# Fitting an antibody to a DUF982 protein

How does a binder cover a surface where acidic, basic and oily side chains sit side by side? Burying a nonpolar patch is usually favorable, but any charged group buried with it loses its water and needs a new partner. This largely helical site on a DUF982 domain-containing protein from Ensifer poses that problem.

Target sequence: MIYTELIWSTPLHINLPNGKEHTVSSVNEAFALVQDGWPRIDGEQYRQCCLTCRAALNGRAPAAVAREHFIAACLEAGAKLSALSPVPPRVTDGTAFSSQHK

Starting antibody Fv: VH: EVQLVESGAEVKKPGSSVKVSCKASGGTLDGYTISWVRQAPGQGLEWMGRISADVNYIRYAQKFQGRVTITADESTSTAYMELSSLRSEDTAVYYCARTEIDSMPLAMDYWGQGTTVTVSS VL: QSALTQPASVSGSLGQSVTISCTGTSSDVGNINHVSWYQQHPGKAPNLMIYDTNRASGVSNRFSGSKSGNTASLTISGLQAEDEADYYCSSELYNGEVVFGGGTKLTVL

Computed backbone of the complex, before any changes:
């Protein structure tokens, strides 16, 4: 199986409660954020986001569904969001992931 | 019953590498994160990194970035940690530990027995 | 130096209670609210006791976790000889790295 970054056509800009800002363009990037230092890890939307992003990365859920759960997790954590203009597809560099074939 | 079984003790020379294995006996790596934690003699616990094998997500502690490589083989339910360019201060017990993602994020609820690595000239 | 500070040692008599503190000491500690506690007897692997403020499966109700501000606390009531061990807190830095406190040696008198 070819590992690929699941890119959203409309990226999100988020401002986390700790003041850090992110532009999130993929399920891979969203998953990395919720796995590493997420502001609120005891919430139901956080749990659903982790499960759905993992499912999408394993090909069992659409990237758009993971995006919606990520938005909900951001709102639960008190983040501020805006959508950005669509961007062209890009070659995945896998921020916290290694590329692999099965 | 799921157990984490680590490979046996190793004696290494400075400058060499060591690769420790951690097998999930009676279980799978799916839905779990495997962390690697070491403890030098008489010292505290030190986190080295973690892997979520089913999505191939890996995170290293900054201190070990460039020297540690964490991998997994899902077909054998085994995680690996390789530490290169060994020095005497790398002498420690190396533990693998499991986190169940759904219920106890960041909590390591099962630990391997530990692998003693001795680095001496 | 850990970003989590614990006392090096604490002691208490059989049947008494003790509290071990774990304090985030820098702006780098992101999730002090989600602290785990581990017990380690000599020569053994650590054993999870508390995650956040919840007891791990099979852990006696003599162990409880609490938090206030930037400090988490492990309280052990009704001290028994078997409670003599090293205790570590653990949390996550803002960059996602897991950190352990320096450890606290509990002596039961």
């Amino acid at each position: 199986m070819i590992y690929t970054e699941l890119i959203w056509s409309t990226p999100l800009h988020i401002n986390l409660p700790n003041g850090k800002e992110h532009t999130v363009s993929s399920v891979n990037e969203a998953f990395a954020l919720v796995q590493d230092g997420w502001p609120r890890i005891d919430g139901e939307q956080y749990r659903q986001c982790c499960l759905t992003c993992r499912a999408a990365l394993n090909g069992r859920a659409p990237a758009a569904v993971a995006r919606e759960h990520f938005i909900a997790a951001c709102l639960e954590a008190g983040a501020k969001l805006s959508a950005l203009s669509p961007v062209p597809p890009r070659v995945t560099d896998g921020t916290a992931f290694s590329s692999q074939h099965k | 019953e799921v157990q984490l079984v680590e490979s046996g003790a190793e004696v290494k020379k400075p400058g060499s590498s060591v690769k420790v294995s951690c097998k999930a006996s009676g279980g799978t790596l799916d839905g779990y994160t495997i962390s690697w934690v070491r403890q030098a003699p008489g010292q505290g616990l030190e986190w080295m990194g973690r892997i979520s094998a089913d999505v191939n997500y890996i995170r290293y502690a900054q201190k070990f970035q460039g020297r540690v490589t964490i991998t997994a083989d899902e077909s054998t339910s085994t995680a690996y940690m390789e530490l290169s360019s060994l020095r005497s201060e790398d002498t420690a017990v190396y533990y693998c530990a499991r986190t169940e993602i759904d219920s106890m994020p960041l909590a390591m609820d099962y630990w391997g027995q530990g692998t003693t690595v001795t680095v001496s000239s | 130096q850990s970003a989590l500070t614990q006392p090096a040692s604490v002691s208490g008599s059989l049947g008494q209670s003790v509290t071990i503190s774990c304090t985030g000491t820098s702006s780098d500690v992101g999730n002090i609210n989600h602290v785990s506690w581990y017990q380690q007897h000599p020569g053994k692997a650590p054993n999870l006791m508390i995650y956040d403020t919840n007891r791990a499966s099979g852990v006696s109700n003599r162990f409880s976790g609490s938090k206030s501000g930037n400090t988490a606390s492990l309280t052990i009531s009704g001290l028994q000889a078997e409670d003599e061990a090293d205790y570590y807190c653990s949390s996550e830095l803002y960059n996602g790295e897991v950190v352990f406190g320096g450890g606290t040696k509990l002596t039961v008198l």

All structures and binding outcomes here are computed, not measured. Each candidate is compared with the working design, the best one so far. Residues are numbered sequentially along each chain, and CDRs are the antibody's binding loops.

## 1. Light-chain H34→Y

Does H34→Y strengthen or weaken the modelled complex?

Prediction: It weakens it. In CDR-L1, H34 rests against target I41 and D42. With the larger tyrosine, no reliable binding pose emerges, so the contacts cannot explain the loss. The starting design remains the working design.

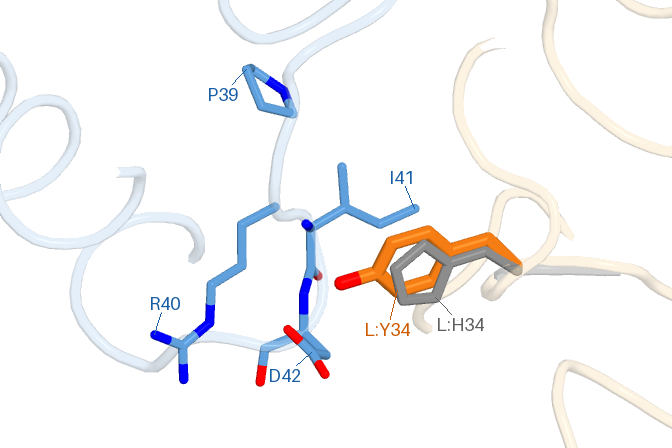
Light-chain H34→Y is laid onto the earlier pose, with the old side chain gray, the new one orange, and target P39, R40, I41 and D42 blue. In every panel, a dashed line is a polar contact in that particular model; the discussion ignores those that don't recur across predictions.

## 2. Heavy-chain N56→L

Would N56→L be expected to hurt how the antibody sticks to its target?

Prediction: Yes, it should hurt. N56, in CDR-H2, only grazes target F97 and Q100. Leucine is similar in size but nonpolar, and the candidate cannot be placed with confidence. Such faint original contacts leave the cause unclear. N56 stays.

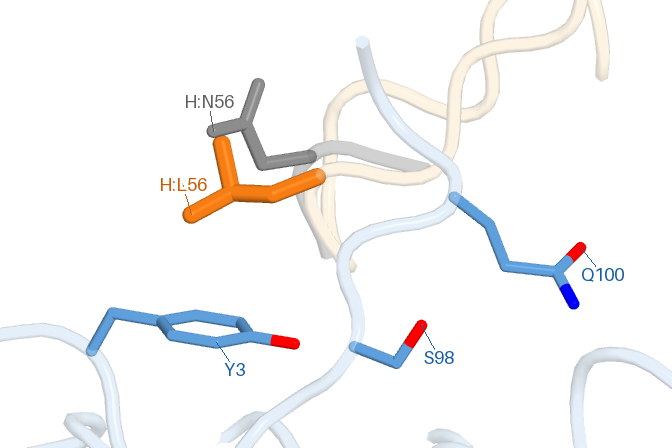
Heavy-chain N56→L is shown with target Y3, S98 and Q100.

## 3. Heavy-chain L106→K

True or false: relative to the working design, L106→K favors predicted binding.

Prediction: True. In CDR-H3, leucine lies against target I41, whereas lysine donates a hydrogen bond to the backbone of target Q35. Its long, flexible chain brings an amino group to a carbonyl that leucine's side chain cannot satisfy, which plausibly explains the gain. K106 enters the working design.

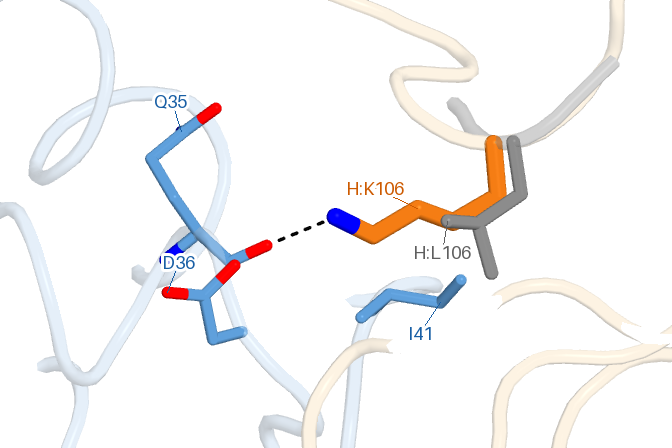
Heavy-chain L106→K is shown with target Q35, D36 and I41.

## 4. Heavy-chain N56→F

Does N56→F loosen or tighten the antibody's modelled grip?

Prediction: It loosens it. N56 now sits against target Y3, and phenylalanine extends that contact to target M1 and I2. The wider contact does not explain the loss, though a chain end is often mobile and may offer little support. Since leucine also fares worse, this position may prefer a polar side chain. N56 stays.

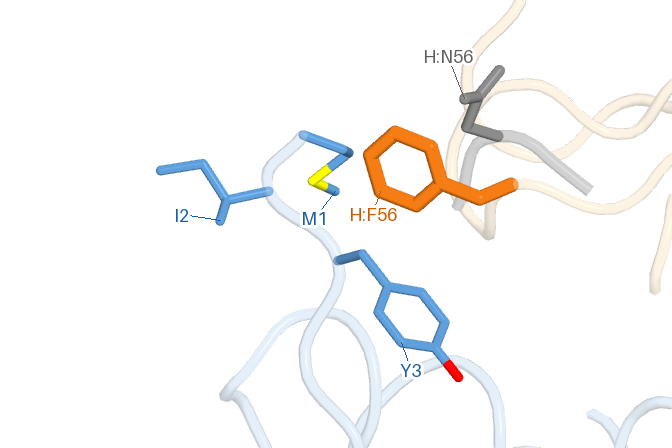
Heavy-chain N56→F is shown with target M1, I2 and Y3.

## 5. Heavy-chain D54→Q

Does D54→Q leave the computed affinity intact?

Prediction: No, affinity drops sharply. D54, in CDR-H2, lies against target R54, forms a salt bridge with it, and hydrogen-bonds to target N58. With glutamine, the complex has no dependable pose. A longer, neutral amide can still form hydrogen bonds but cannot pair charges, a likely reason for the drop. D54 is kept.

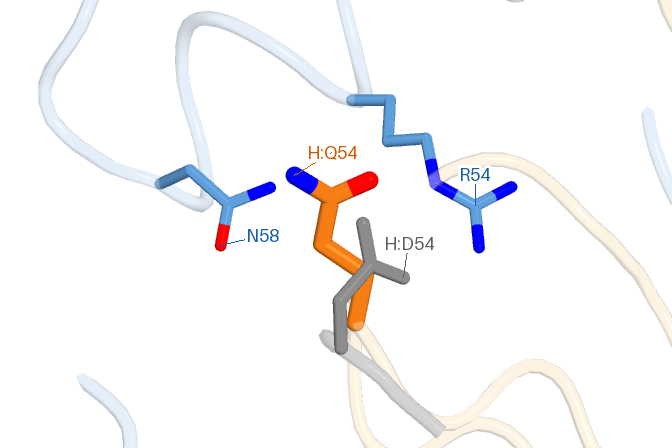
Heavy-chain D54→Q is laid onto the earlier pose beside target R54 and N58.

## 6. Heavy-chain S52→R

Is the modelled complex stronger or weaker with S52→R?

Prediction: Much weaker. This small CDR-H2 serine just brushes target R54. Arginine would put bulk and positive charge beside that already positive residue. Crowding or repulsion may be responsible, but the candidate's placement is too uncertain to tell. The working design is unchanged.

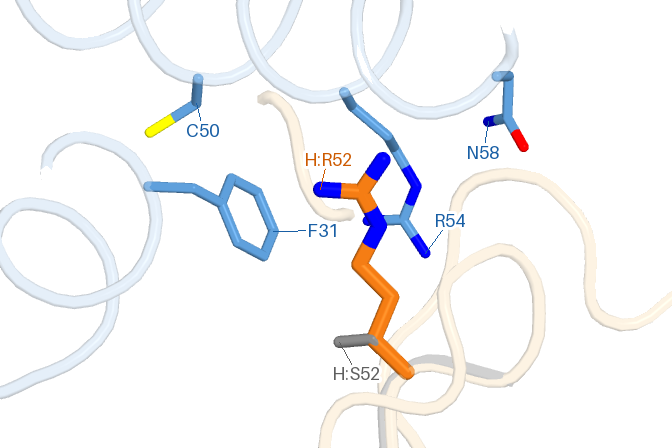
Heavy-chain S52→R is laid onto the earlier pose beside target F31, C50, R54 and N58.

## 7. Light-chain H34→Y

With heavy-chain K106 present, would H34→Y hurt predicted binding?

Prediction: No, it should help. Histidine touches target I41 and D42, while tyrosine touches only I41, and light-chain E92 loses its packing against target D36. These contacts do not account for the gain. The only sequence difference from candidate 1 is heavy-chain K106, so the value of tyrosine appears to depend on that residue. Y34 is carried forward.

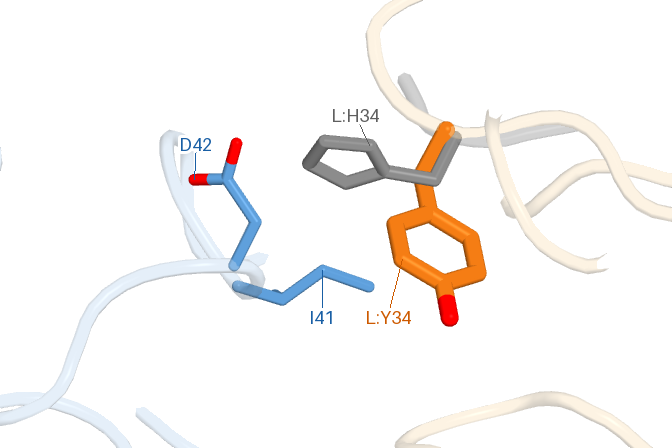
Light-chain H34→Y is shown with target I41 and D42.

## 8. Heavy-chain R59→D

True or false: R59→D is expected to favor binding over the working design.

Prediction: False; it strongly disfavors binding. R59, in CDR-H2, leans on target D36. Aspartate reverses the charge next to this acid, and no trustworthy pose results. Losing a long, positive neighbor for target D36 may be the cost, perhaps with added repulsion. R59 stays.

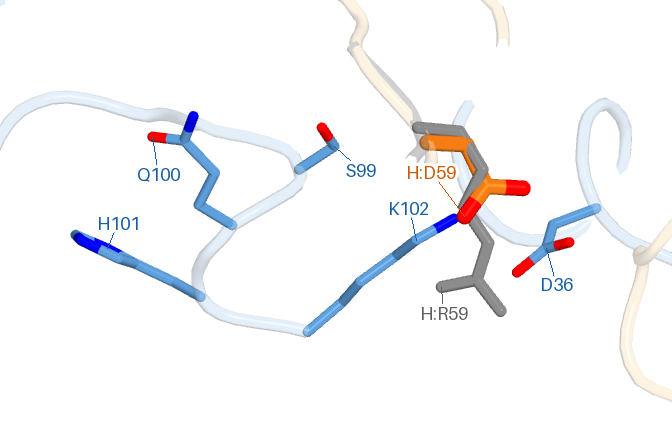
Heavy-chain R59→D is shown with target D36, S99, Q100, H101 and K102.

## 9. Heavy-chain D54→T

Is predicted affinity preserved after D54→T?

Prediction: No, it falls steeply. In the working design, D54 makes its salt bridge with target R54 and a backbone hydrogen bond to target Y3. The threonine candidate has no well-defined position on the target. A short neutral side chain fares poorly just as the longer glutamine does, which points to the missing charge. D54 remains.

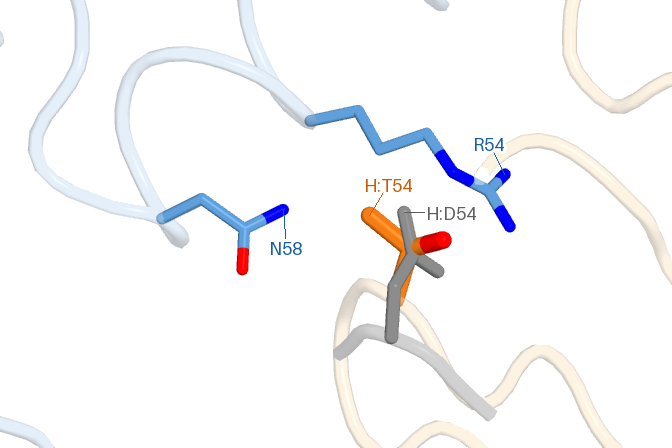
Heavy-chain D54→T is laid onto the earlier pose beside target R54 and N58.

## 10. Heavy-chain Y57→V

Does Y57→V strengthen or weaken the computed complex?

Prediction: It weakens it greatly. Y57, in CDR-H2, spreads across target F31, A32, Q35, D36 and S99, and hydrogen-bonds to D36. With valine, the binding arrangement is unresolved. Its short side chain probably covers too little of this surface, and it has no hydroxyl to offer. Y57 is kept.

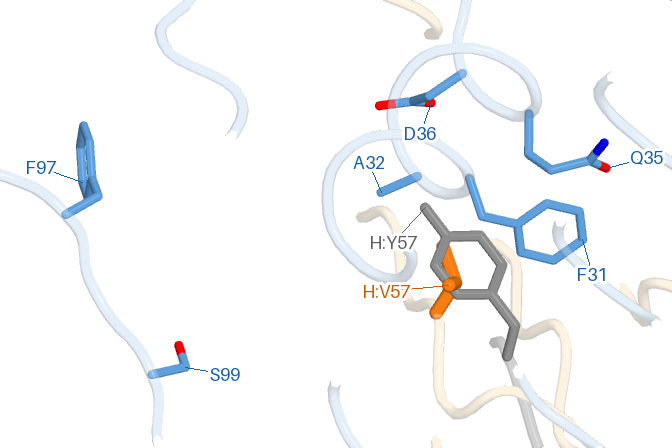
Heavy-chain Y57→V is shown with target F31, A32, Q35, D36, F97 and S99.

## 11. Heavy-chain R59→Q

Would R59→Q be expected to hurt the antibody's hold?

Prediction: Yes, badly. Glutamine replaces the arginine resting on target D36, and the antibody no longer docks reliably. Because glutamine is neutral, repulsion alone cannot explain both this result and the aspartate one. The positive charge or reach of arginine seems to matter, and R59 stays.

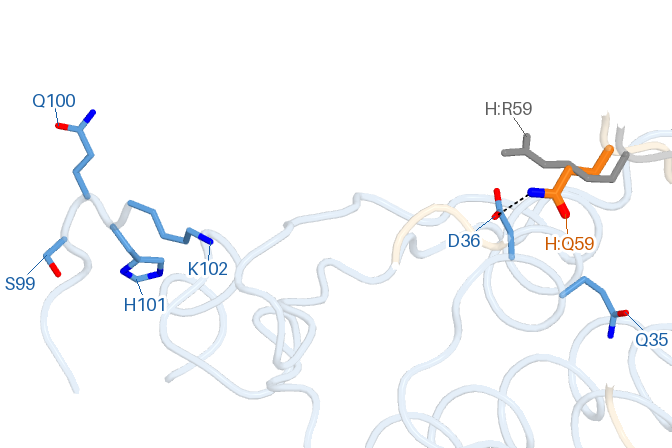
Heavy-chain R59→Q is shown with target Q35, D36, S99, Q100, H101 and K102.

## 12. Heavy-chain Y57→E

True or false: compared with the working design, Y57→E favors modelled binding.

Prediction: False; binding is far worse. The edit removes the ring that covers the target helix around F31, along with the hydroxyl bonded to target D36. No convincing pose is found. Lost packing is a likely cause, and placing a carboxylate near target D36 may add to it. Y57 remains.

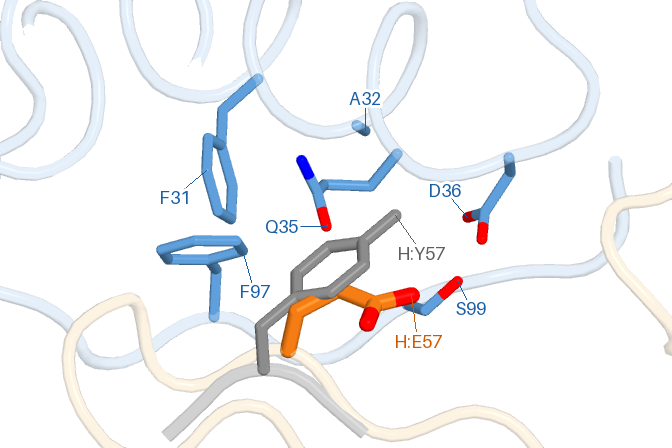
Heavy-chain Y57→E is laid onto the earlier pose beside target F31, A32, Q35, D36, F97 and S99.

## 13. Heavy-chain I58→Q

Does I58→Q weaken or strengthen the predicted grip?

Prediction: Neither; the grip is essentially unchanged. I58, in CDR-H2, only skims target S99, and glutamine makes no lasting target contact. Although it lies between two sensitive positions, this side chain seems to contribute little. The working design keeps I58.

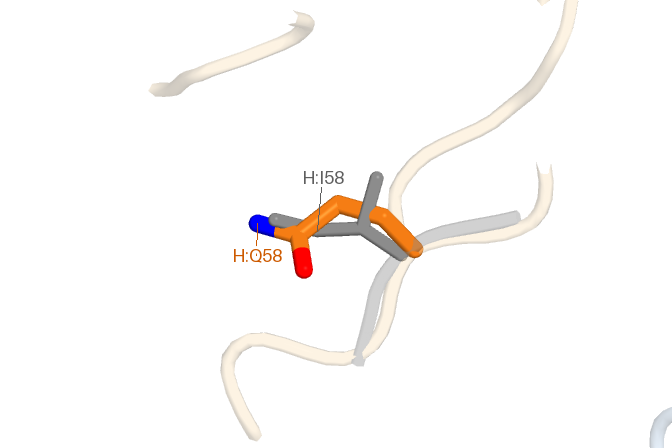
Heavy-chain I58→Q is shown with no target residue close enough to draw.

## 14. Heavy-chain S52→V

Does S52→V leave the expected affinity as it is?

Prediction: No, affinity increases. Serine grazes only target R54, while valine also lightly touches target F31 and Q35. Nearby, heavy-chain D54 regains its hydrogen bond to target N58. A compact nonpolar group may fill spare room and steady the loop, without the length or charge of arginine. V52 joins the working design.

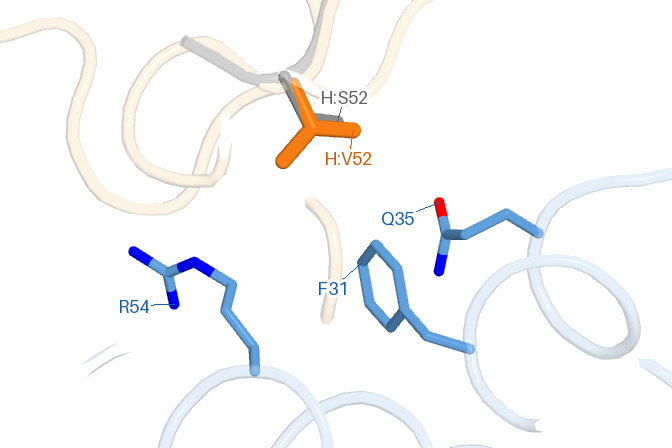
Heavy-chain S52→V is shown with target F31, Q35 and R54.

## 15. Heavy-chain Y57→I

Does Y57→I make the modelled complex stronger or weaker?

Prediction: Weaker. Isoleucine keeps contact with target F31 and A32 but gives up Q35 and D36, including the hydrogen bond. Elsewhere, heavy-chain I101 gains contact with target F31, and heavy-chain K106 loses contact with target I41. Together with the valine and glutamate results, this suggests that tyrosine suits the site by spanning both its nonpolar and polar parts. Y57 stays.

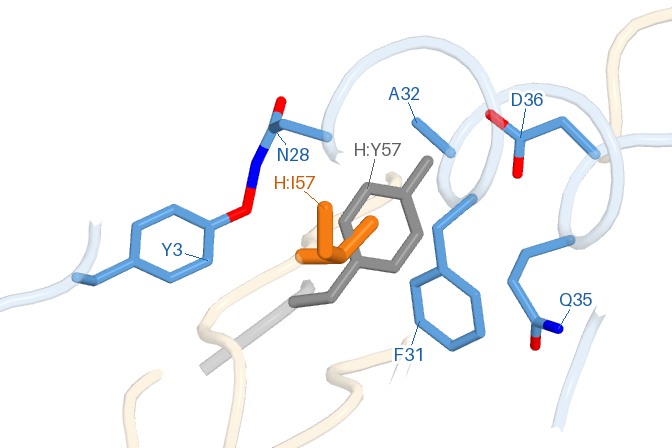
Heavy-chain Y57→I is shown with target Y3, N28, F31, A32, Q35 and D36.

## 16. Heavy-chain D54→Y

Would D54→Y hurt how well the antibody is predicted to stick?

Prediction: Yes, severely. Aspartate pairs with target R54 and hydrogen-bonds to target N58, while the tyrosine candidate yields no credible pose. An aromatic ring can stack on arginine, but here that seems no substitute for a salt bridge. Glutamine, threonine and tyrosine differ in shape, yet all lack the negative charge. D54 is kept.

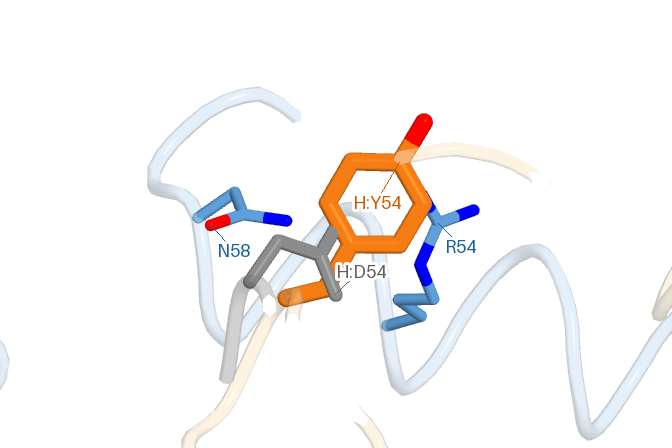
Heavy-chain D54→Y is laid onto the earlier pose beside target R54 and N58.

## 17. Light-chain E92→R

True or false: relative to the working design, E92→R favors computed binding.

Prediction: False; it strongly disfavors binding. E92, in CDR-L3, sits near the like-charged target D36, but also touches target G37 and hydrogen-bonds to its backbone. Arginine bonds to the backbone of target Q35 instead, and heavy-chain R50 and K106 both lose their bonds there. Heavy-chain P105 also leaves target Y46, while heavy-chain M104 meets target D42. Arginine may be displacing positive neighbors that already serve this carbonyl, outweighing any relief from repulsion. E92 stays.

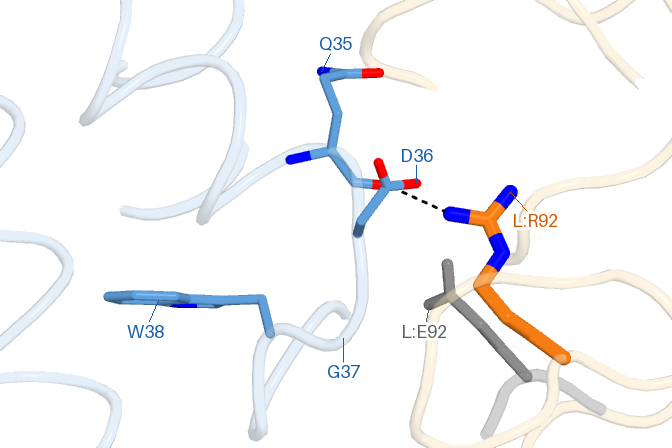
Light-chain E92→R is shown with target Q35, D36, G37 and W38.

## The resulting design

The best design carries heavy-chain S52→V + heavy-chain L106→K + light-chain H34→Y. It is predicted to bind far better than the start, and its interface is modelled with confidence.

Final sequence: VH: EVQLVESGAEVKKPGSSVKVSCKASGGTLDGYTISWVRQAPGQGLEWMGRIVADVNYIRYAQKFQGRVTITADESTSTAYMELSSLRSEDTAVYYCARTEIDSMPKAMDYWGQGTTVTVSS VL: QSALTQPASVSGSLGQSVTISCTGTSSDVGNINYVSWYQQHPGKAPNLMIYDTNRASGVSNRFSGSKSGNTASLTISGLQAEDEADYYCSSELYNGEVVFGGGTKLTVL

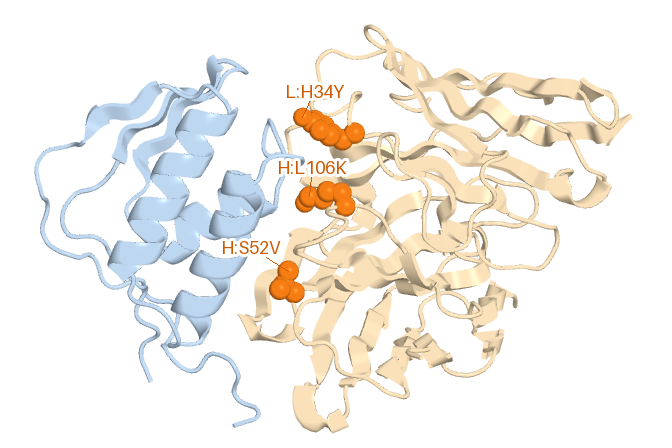
The whole final complex shows the target in pale blue and the antibody in pale orange, with side chains that differ from the start as orange spheres.

## What this target wants from a binder

The predictions favor a CDR-H2 built around an aspartate at heavy-chain 54 for target R54 and N58, a tyrosine at heavy-chain 57 reaching from target F31 to D36, and an arginine at heavy-chain 59 beside target D36. Every replacement tried at these positions lowers predicted binding. In the same loop, position 52 favors a compact valine, 56 prefers asparagine to leucine or phenylalanine, and 58 accepts either isoleucine or glutamine.

They also favor polar partners for the target's backbone: heavy-chain K106 at target Q35 and light-chain E92 at target G37. With that lysine present, light-chain 34 prefers tyrosine, which in the final model lies against target I41 and D42 and hydrogen-bonds to the latter. Heavy-chain R50 forms a salt bridge with target D36, and heavy-chain V55 covers target F31 and L57, though no candidate tests either position.

The predictions argue against neutralizing heavy-chain D54 or R59, replacing the ring of heavy-chain Y57, or putting arginine at heavy-chain 52 or light-chain 92. They favor judging each side chain together with its neighbors, since neither a wider contact nor the removal of a like-charge pair guarantees a better design.